Researcher: The target is a Ca2+/Na+ antiporter from Chryseobacterium, possibly just one domain of it. Its site combines a helical face with neighbouring strands and loops.

Target sequence: MIEEIFTCTAVNSPENVSRIYKYEFRRIWKNNLDKNKKNLVWGIIFLALGSFLLFYRQPFGYFFVGSGLMYLVMFFNYITYYGKAKRKAETVLKKEAEKLQHHSKPLFWELTPTHFRFSDHRLDLKVAWKEITYCLSDNLYLYITIESLMHVVISKENTDEEHFDKTMAYLKHYARFQQI

Starting minibinder: GVMSKSEVKEVIRILEEGLAGDRAAQRKAFAEVLERVEKSDVSPKSNRPELSYLNNLADLKKAIEKAGKDPPDEGVDEAYRKADDLRLFVRQLD

A model of the two together, with the target as the first chain:
Amino acid sequence: MIEEIFTCTAVNSPENVSRIYKYEFRRIWKNNLDKNKKNLVWGIIFLALGSFLLFYRQPFGYFFVGSGLMYLVMFFNYITYYGKAKRKAETVLKKEAEKLQHHSKPLFWELTPTHFRFSDHRLDLKVAWKEITYCLSDNLYLYITIESLMHVVISKENTDEEHFDKTMAYLKHYARFQQI
Amino acid sequence: GVMSKSEVKEVIRILEEGLAGDRAAQRKAFAEVLERVEKSDVSPKSNRPELSYLNNLADLKKAIEKAGKDPPDEGVDEAYRKADDLRLFVRQLD
């Protein structure tokens, strides 16, 4: 099995490219967005406490109101920054989708005992297994990283299950592979 | 001080080189990265959203600290998961 030449093709559509890109964007921002929710929670708590203290004429209430407002400013400042990053990412994605519509080409990869080859609408590369730095897999995607920090993404959703499993077997045998 | 994006890219490069090697190379890469990160301030900078990558760097530091003492495969794998998240985040900022 892994001693043979194995080739596979998969659908390369703007919809699939969009799904991959949005997944990666959401994955990398998740931790920061979760931490920013704490600013909102603390902002509300401090405003409520400060308002309560001021209602009962305790001057320390001004400190808590001020702190609460600062937390809210930080929360919305981060949301604005996230929004800018999201719009920039969507602009890049739109350009990639337009390229694919004009130069439609299926995804192709070839696995042999000597090399890995990958081809899509932007590139066609063939590399010896030693040029692959590492491979990572999650529940949805397979990431193959090549020396110059270029990576190739293969979608489990877009690939026949048997062909995806065979691709995984070659990568586990010939390259450094980690499950994430 | 706070680690710059260029310094974080160097940290990522070190980890990628270690991943290409055996477990000993990975451990050496973890030690080198931890030394660099131990000297830096990774505390949250909520008023500086352009420094949001520090949150990912802090998570990486914690994962490496766990892996470095008695590194089962799961601990090493988690550290590299955090490194990949950091890599992708910093790349998005370019």
């Amino acid at each position: 099995m892994i001693e043979e030449i194995f080739t596979c093709t998969a659908v390369n559509s703007p919809e699939n490219v969009s799904r991959i890109y949005k997944y990666e964007f959401r994955r990398i921002w998740k931790n920061n967005l979760d931490k920013n929710k704490k600013n909102l929670v603390w902002g509300i708590i401090f405003l409520a406490l400060g308002s309560f203290l001021l209602f009962y004429r305790q001057p320390f209430g001004y400190f808590f109101v001020g702190s609460g407002l600062m937390y809210l400013v930080m929360f919305f400042n981060y949301i604005t920054y996230y929004g800018k990053a999201k719009r920039k990412a969507e602009t890049v994605l739109k350009k990639e989708a337009e390229k694919l519509q004009h130069h439609s080409k299926p995804l192709f990869w070839e696995l042999t005992p000597t090399h890995f080859r990958f081809s899509d609408h932007r590139l066609d590369l063939k590399v010896a297994w030693k040029e692959i730095t590492y491979c990572l897999s999650d529940n949805l995607y397979l990431y193959i990283t090549i020396e110059s920090l270029m990576h190739v993404v293969i979608s489990k959703e877009n690939t026949d299950e048997e062909h995806f499993d065979k691709t995984m077997a070659y990568l586990k045998h010939y390259a450094r592979f980690q499950q994430i | 001080g706070v680690m710059s994006k260029s310094e974080v890219k160097e940290v990522i490069r070190i980890l990628e080189e270690g991943l290409a090697g055996d477990r000993a190379a990975q451990r050496k890469a973890f030690a080198e990265v931890l030394e660099r990160v131990e000297k830096s301030d990774v505390s949250p900078k909520s008023n500086r959203p352009e420094l949001s990558y520090l949150n990912n760097l802090a998570d990486l530091k914690k994962a490496i600290e766990k892996a470095g003492k008695d590194p089962p495969d799961e601990g090493v794998d988690e550290a590299y998961r955090k490194a990949d998240d950091l890599r992708l985040f910093v790349r998005q900022l370019d």

Modeller: All effects on binding here are estimated from computed structures, and none has been tested experimentally.

Researcher: The first trial puts tyrosine in place of binder Ser46, which touches target Met74, and glutamine in place of Asn55, which hydrogen-bonds to target Asn32 and touches Lys35. True or false: binding stays about equal?

Modeller: False; predicted binding is worse. Tyr46 still meets Met74, but Gln55 loses the hydrogen bond and the Lys35 contact, perhaps because it is too long.

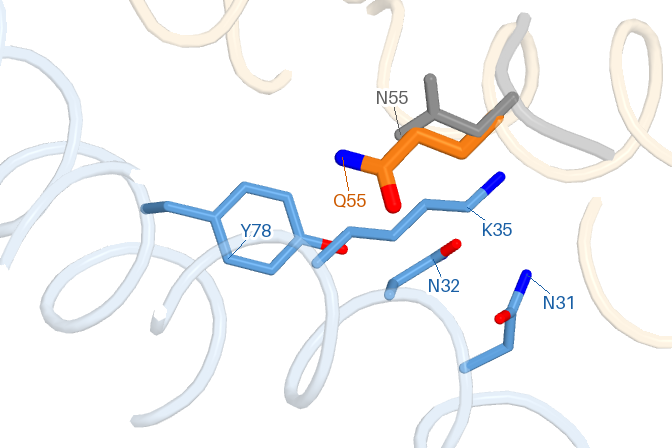
Glutamine replacing Asn55 near target Asn32 and Lys35, with the old side chain gray, the new orange and target residues blue. Each close-up shows one of several predicted models, with close polar atoms joined by dashes; some don't hold up in repeat predictions, and the text doesn't count them.

Researcher: Binder Ser46 touches target Met74, Asn56 hydrogen-bonds to target Asn32, and Asp84 forms a salt bridge with target Arg27. Do glycine, histidine and histidine, respectively, improve or spoil binding?

Modeller: They improve it in the model, making this the current lead. Gly46 only grazes Met74, His56 bonds to target Ile28's backbone, and His84 to target Tyr134. The new hydrogen bonds may help, though no substitution is isolated.

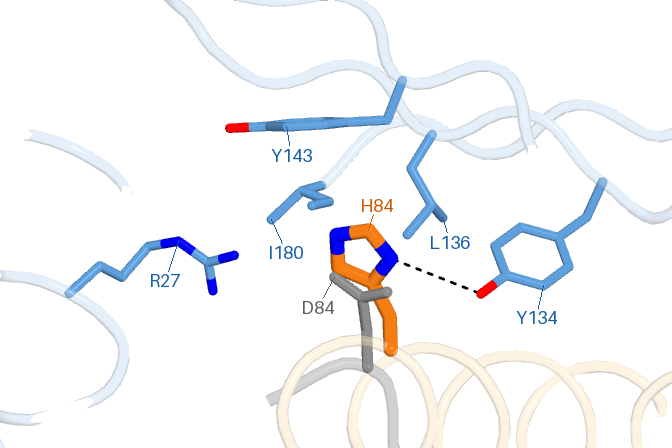
Histidine replacing Asp84, near target Arg27, Tyr134 and Leu136.

Researcher: Take aspartate in place of Pro49, which rests against target Asn77, Tyr78 and Tyr81, and proline in place of Asp85, which pairs with target Arg27. Would that beat the current lead?

Modeller: Probably not; it is predicted to fall far short. No reliable binding arrangement emerges, so contacts cannot explain it, but proline may disrupt the binder's fourth helix.

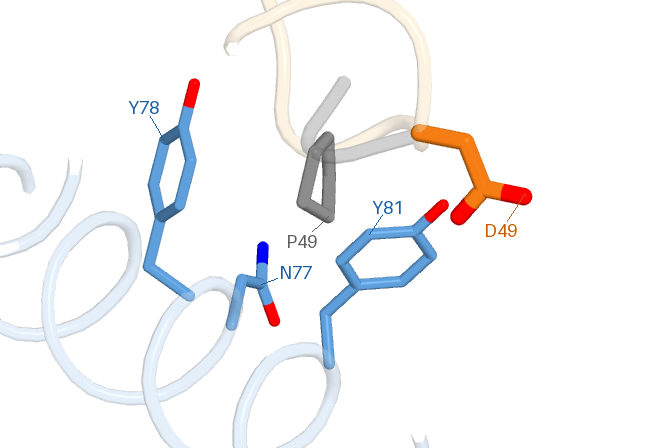
Aspartate replacing Pro49, overlaid on the earlier pose beside target Asn77, Tyr78 and Tyr81.

Researcher: With leucines in place of Val76 and Ala83, neither in steady contact with the target, would binding strengthen?

Modeller: Yes, predicted binding strengthens, and both are kept. Leu83 reaches target Tyr134, plausibly adding hydrophobic contact, while Leu76 only brushes target Arg176 and Gln178. Binder Tyr80 also gains contact with target Leu136 and Gln178.

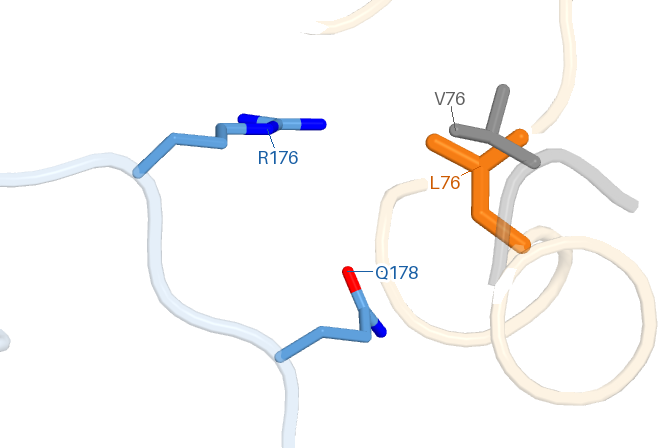
Leucine replacing Val76 near target Arg176 and Gln178, with the old binder overlaid on the new pose.

Researcher: Is binding preserved with tyrosine in place of Leu19, which grazes target Arg176, and isoleucine in place of Arg87, which touches target Leu149?

Modeller: No, modelled binding is reduced. Both new side chains reach target Tyr134, but binder Tyr80 loses its Leu136 and Gln178 contacts. The new packing may displace something better.

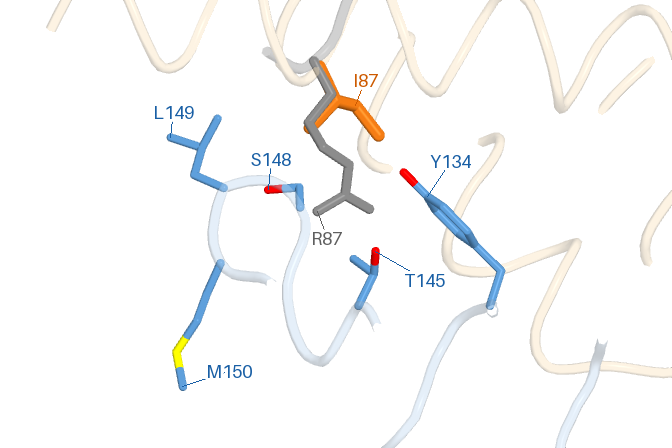
Isoleucine replacing Arg87, near target Tyr134 and Leu149.

Researcher: Next is glutamine in place of His56, which lies against target Ile28, and phenylalanine in place of Tyr80, which hydrogen-bonds to target Arg176 amid Tyr134, Leu136 and Gln178. Is it true that binding stays level?

Modeller: No, it is predicted to worsen. Gln56 keeps the backbone bond to Ile28 but loses the packing, while Phe80, lacking a hydroxyl, loses the Arg176 bond. It also leaves Leu136. Either substitution could be responsible.

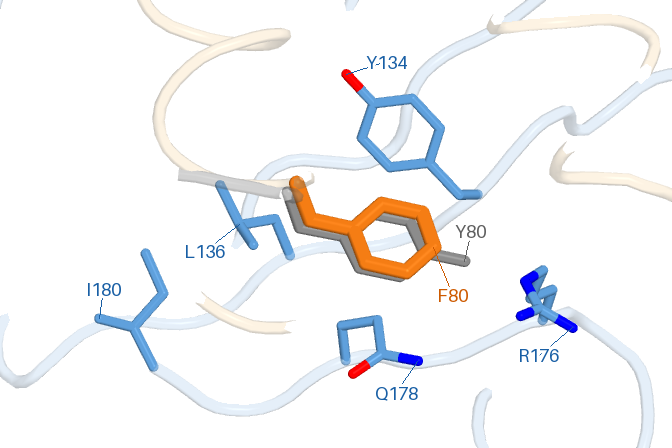
Phenylalanine replacing Tyr80, near target Tyr134, Leu136 and Arg176.

Researcher: Does tyrosine in place of Asn55, the partner of target Asn32 and Lys35, help or hurt?

Modeller: It hurts predicted binding greatly. The ring touches both, plus target Tyr78, but the Asn32 hydrogen bond disappears. This spot seems to suit a small polar group.

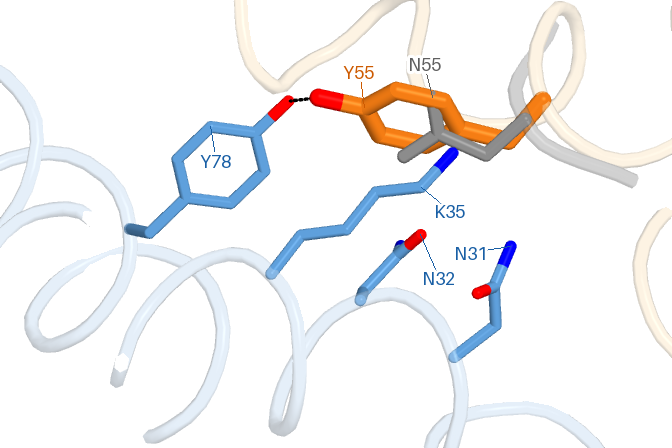
Tyrosine replacing Asn55, near target Asn32, Lys35 and Tyr78.

Researcher: Suppose leucine replaces Pro49, against target Asn77, Tyr78 and Tyr81, and histidine replaces Leu76, which skims target Arg176 and Gln178. Would that outdo the current lead?

Modeller: Probably not; computed binding is weaker. His76 has no steady contact, and Leu49 keeps only Tyr81, adding a backbone hydrogen bond. Losing proline's broader fit is a likely cost.

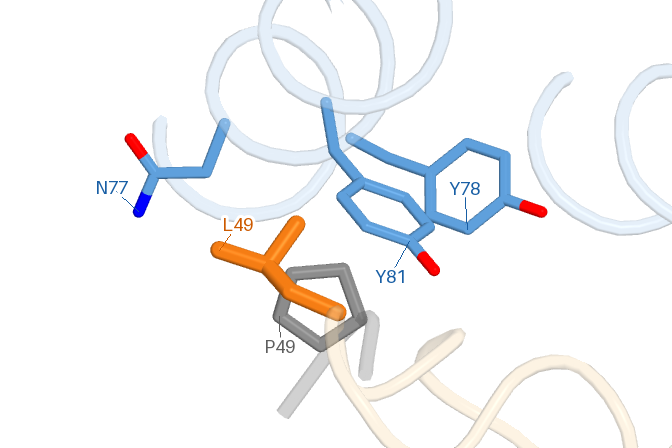
Leucine replacing Pro49, near target Asn77, Tyr78 and Tyr81.

Researcher: With just serine in place of that lightly engaged Leu76, would binding get stronger?

Modeller: No, it is expected to stay about the same, so leucine remains. Ser76 makes no steady contact, suggesting that Leu83 mattered more in the earlier leucine pair.

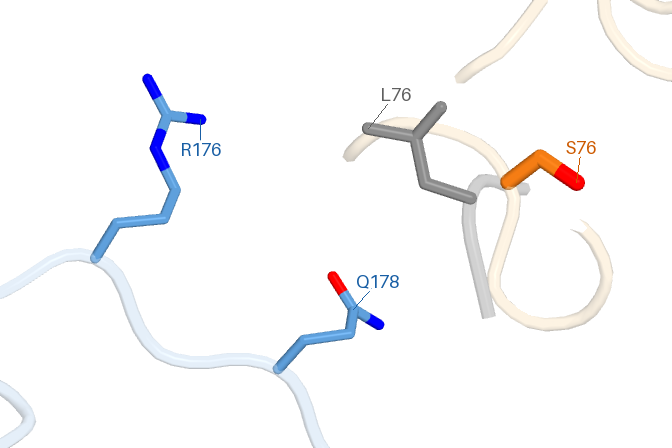
Serine replacing Leu76, near target Arg176 and Gln178.

Researcher: Does binding survive glutamate in place of Asn55 and arginine in place of Asp77, which hydrogen-bond to target Asn32 and Gln178, respectively?

Modeller: It is reduced in the prediction. Glu55 keeps the Asn32 bond but loses target Lys35, while Arg77 lies along target Gln178, Gln179 and Ile180. Extra length at binder position 55 may again be the trouble, though arginine could contribute.

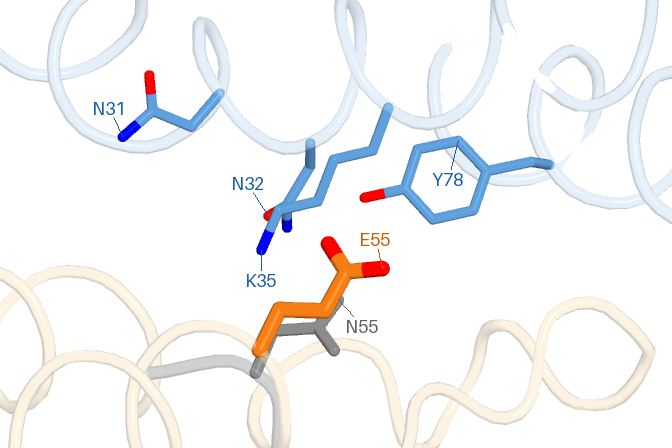
Glutamate replacing Asn55, near target Asn32 and Lys35.

Researcher: Now alanine replaces Asp77, bonded to target Gln178, and leucine replaces Arg81, against target Ile180. True or false: binding is about equal?

Modeller: False; predicted binding is better, and this becomes the current lead. Ala77 and Leu81 touch the same partners, and binder His84 settles against target Tyr134 and His151. Nonpolar, helix-friendly residues may suit these strands.

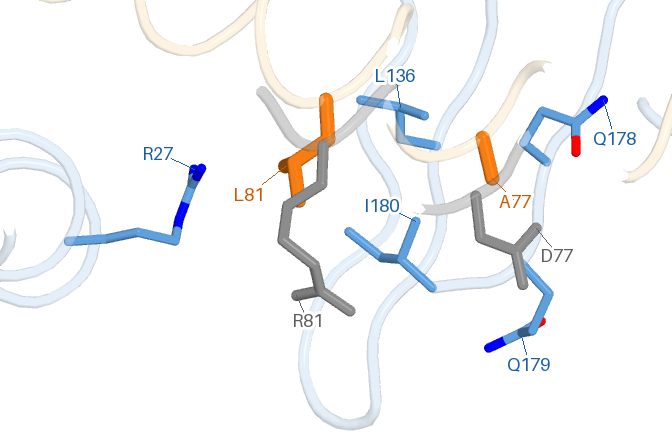
Alanine replacing Asp77 and leucine replacing Arg81, near target Gln178 and Ile180.

Researcher: Consider aspartate in place of Glu16, which grazes target Thr133; glycine in place of Pro49, against target Asn77, Tyr78 and Tyr81; and alanine in place of Asp85, paired with target Arg27. Better or worse?

Modeller: Worse, by prediction. Asp16 touches Thr133, but Gly49 hardly reaches the tyrosines and Ala85 cannot form the salt bridge. Either loss might explain it.

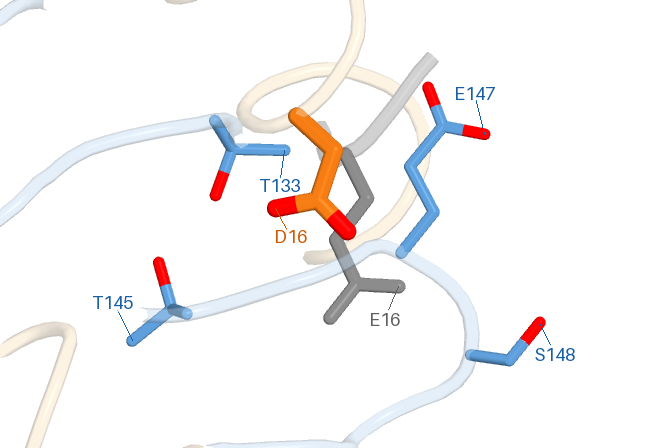
Aspartate replacing Glu16, near target Thr133, Thr145 and Ser148.

Researcher: Would a binder built with glutamate in place of Gln26, which scarcely reaches target Arg176, beat the current lead?

Modeller: Most likely, the model says, and it is carried forward. Glu26 forms a salt bridge with Arg176, so complementary charge on a similarly sized side chain probably explains the gain.

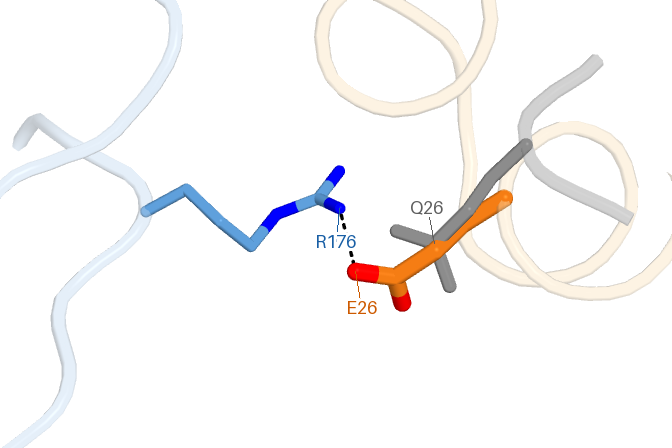
Glutamate replacing Gln26, near target Arg176.

Researcher: Would isoleucine in place of Pro49, against target Asn77, Tyr78 and Tyr81, strengthen binding?

Modeller: No, modelled binding weakens instead. Ile49 misses Tyr78, and binder Ser52 loses its hydrogen bond to that residue. Proline's rigid ring may shape the loop to fit.

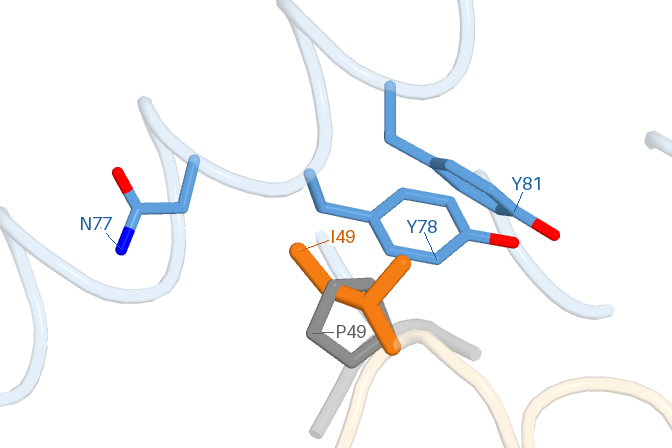
Isoleucine replacing Pro49, near target Asn77, Tyr78 and Tyr81.

Researcher: Is binding preserved with aspartate in place of Asn47, which brushes target Met74 and Asn77, and lysine in place of Arg91, bonded to target Leu149's backbone?

Modeller: Yes, essentially preserved in the prediction, and the current lead stands. Asp47 stays peripheral and Lys91 makes the same bond, so either basic residue seems adequate.

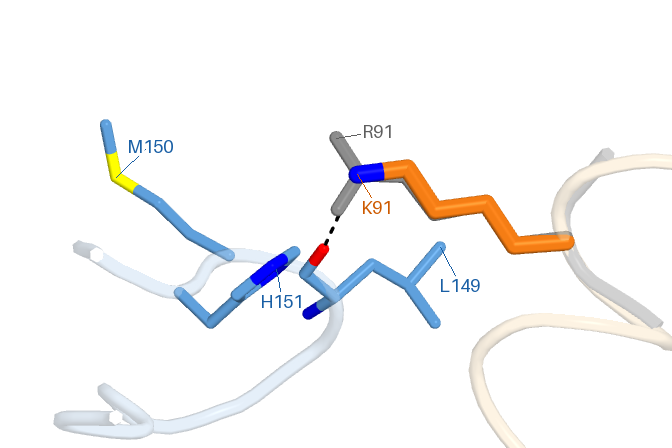
Lysine replacing Arg91, near target Leu149, Met150 and His151.

Researcher: Isoleucine replaces Glu26, paired with target Arg176; serine replaces Asp73, whose backbone bonds to target Gln178; and phenylalanine replaces Leu88, against target Ile28. Binding is unchanged: true or false?

Modeller: False; computed binding is worse. Ser73 keeps its bond and Phe88 adds contact with target Glu24 and His151, but Ile26 gives up the salt bridge, the likeliest cost.

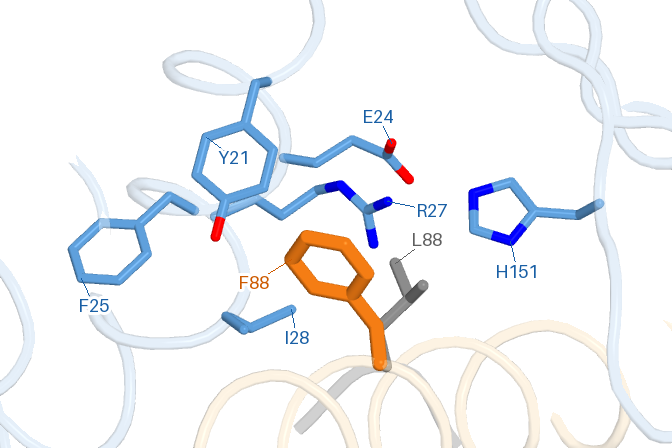
Phenylalanine replacing Leu88, near target Glu24, Ile28 and His151.

Researcher: Binder Arg87 hydrogen-bonds to target Glu147's backbone and touches Ser148. Does alanine in its place improve or spoil binding?

Modeller: It spoils predicted binding badly. Ala87 only skims target Leu149, and binder Glu16 and Leu19 lose contact with target Thr133. Arginine's reach to the target loop may steady the surrounding interface.

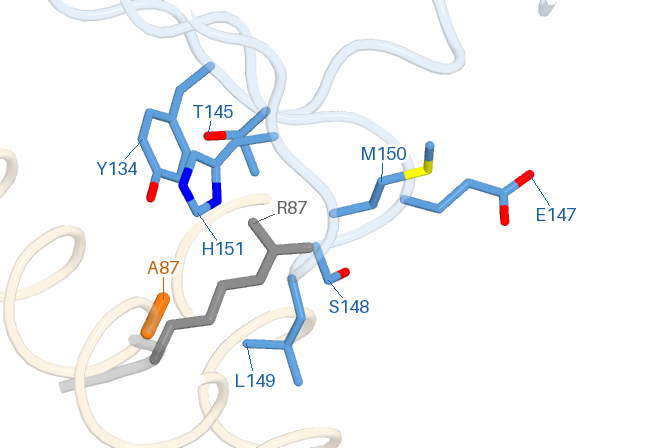
Alanine replacing Arg87, near target Glu147, Ser148 and Leu149.

Researcher: Which design is best overall?

Modeller: The one carrying Glu26, Gly46, His56, Leu76, Ala77, Leu81, Leu83 and His84, predicted to bind far better than the start.

Its sequence: GVMSKSEVKEVIRILEEGLAGDRAAERKAFAEVLERVEKSDVSPKGNRPELSYLNHLADLKKAIEKAGKDPPDEGLAEAYLKLHDLRLFVRQLD

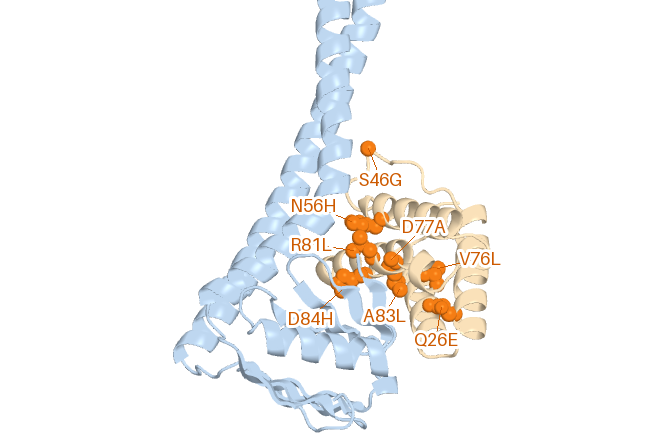
The final complex, with the target pale blue, the binder pale orange and changed side chains as orange spheres.

Researcher: What does this target want from a binder?

Modeller: On the target's helices, the predictions favor a rigid Pro49 against target Tyr78 and Tyr81, a compact, polar Asn55 at target Asn32, and an acidic Asp85 opposite target Arg27. The binder's His56 and hydrophobic Leu88 and Phe89 cover target Ile28.

Along the strands and loops, they favor an acidic Glu26 facing target Arg176 and a long hydrogen-bond donor, Arg87, reaching target Glu147's backbone. Combined substitutions also support hydrogen-bonding rings at binder positions 80 and 84, and nonpolar residues at 77, 81 and 83.

They argue against enlarging Asn55, replacing Pro49, trimming Arg87 and, less certainly, putting proline in the fourth helix. Extra contact from a bulkier side chain is no assurance of better predicted binding when a well-placed polar bond is lost.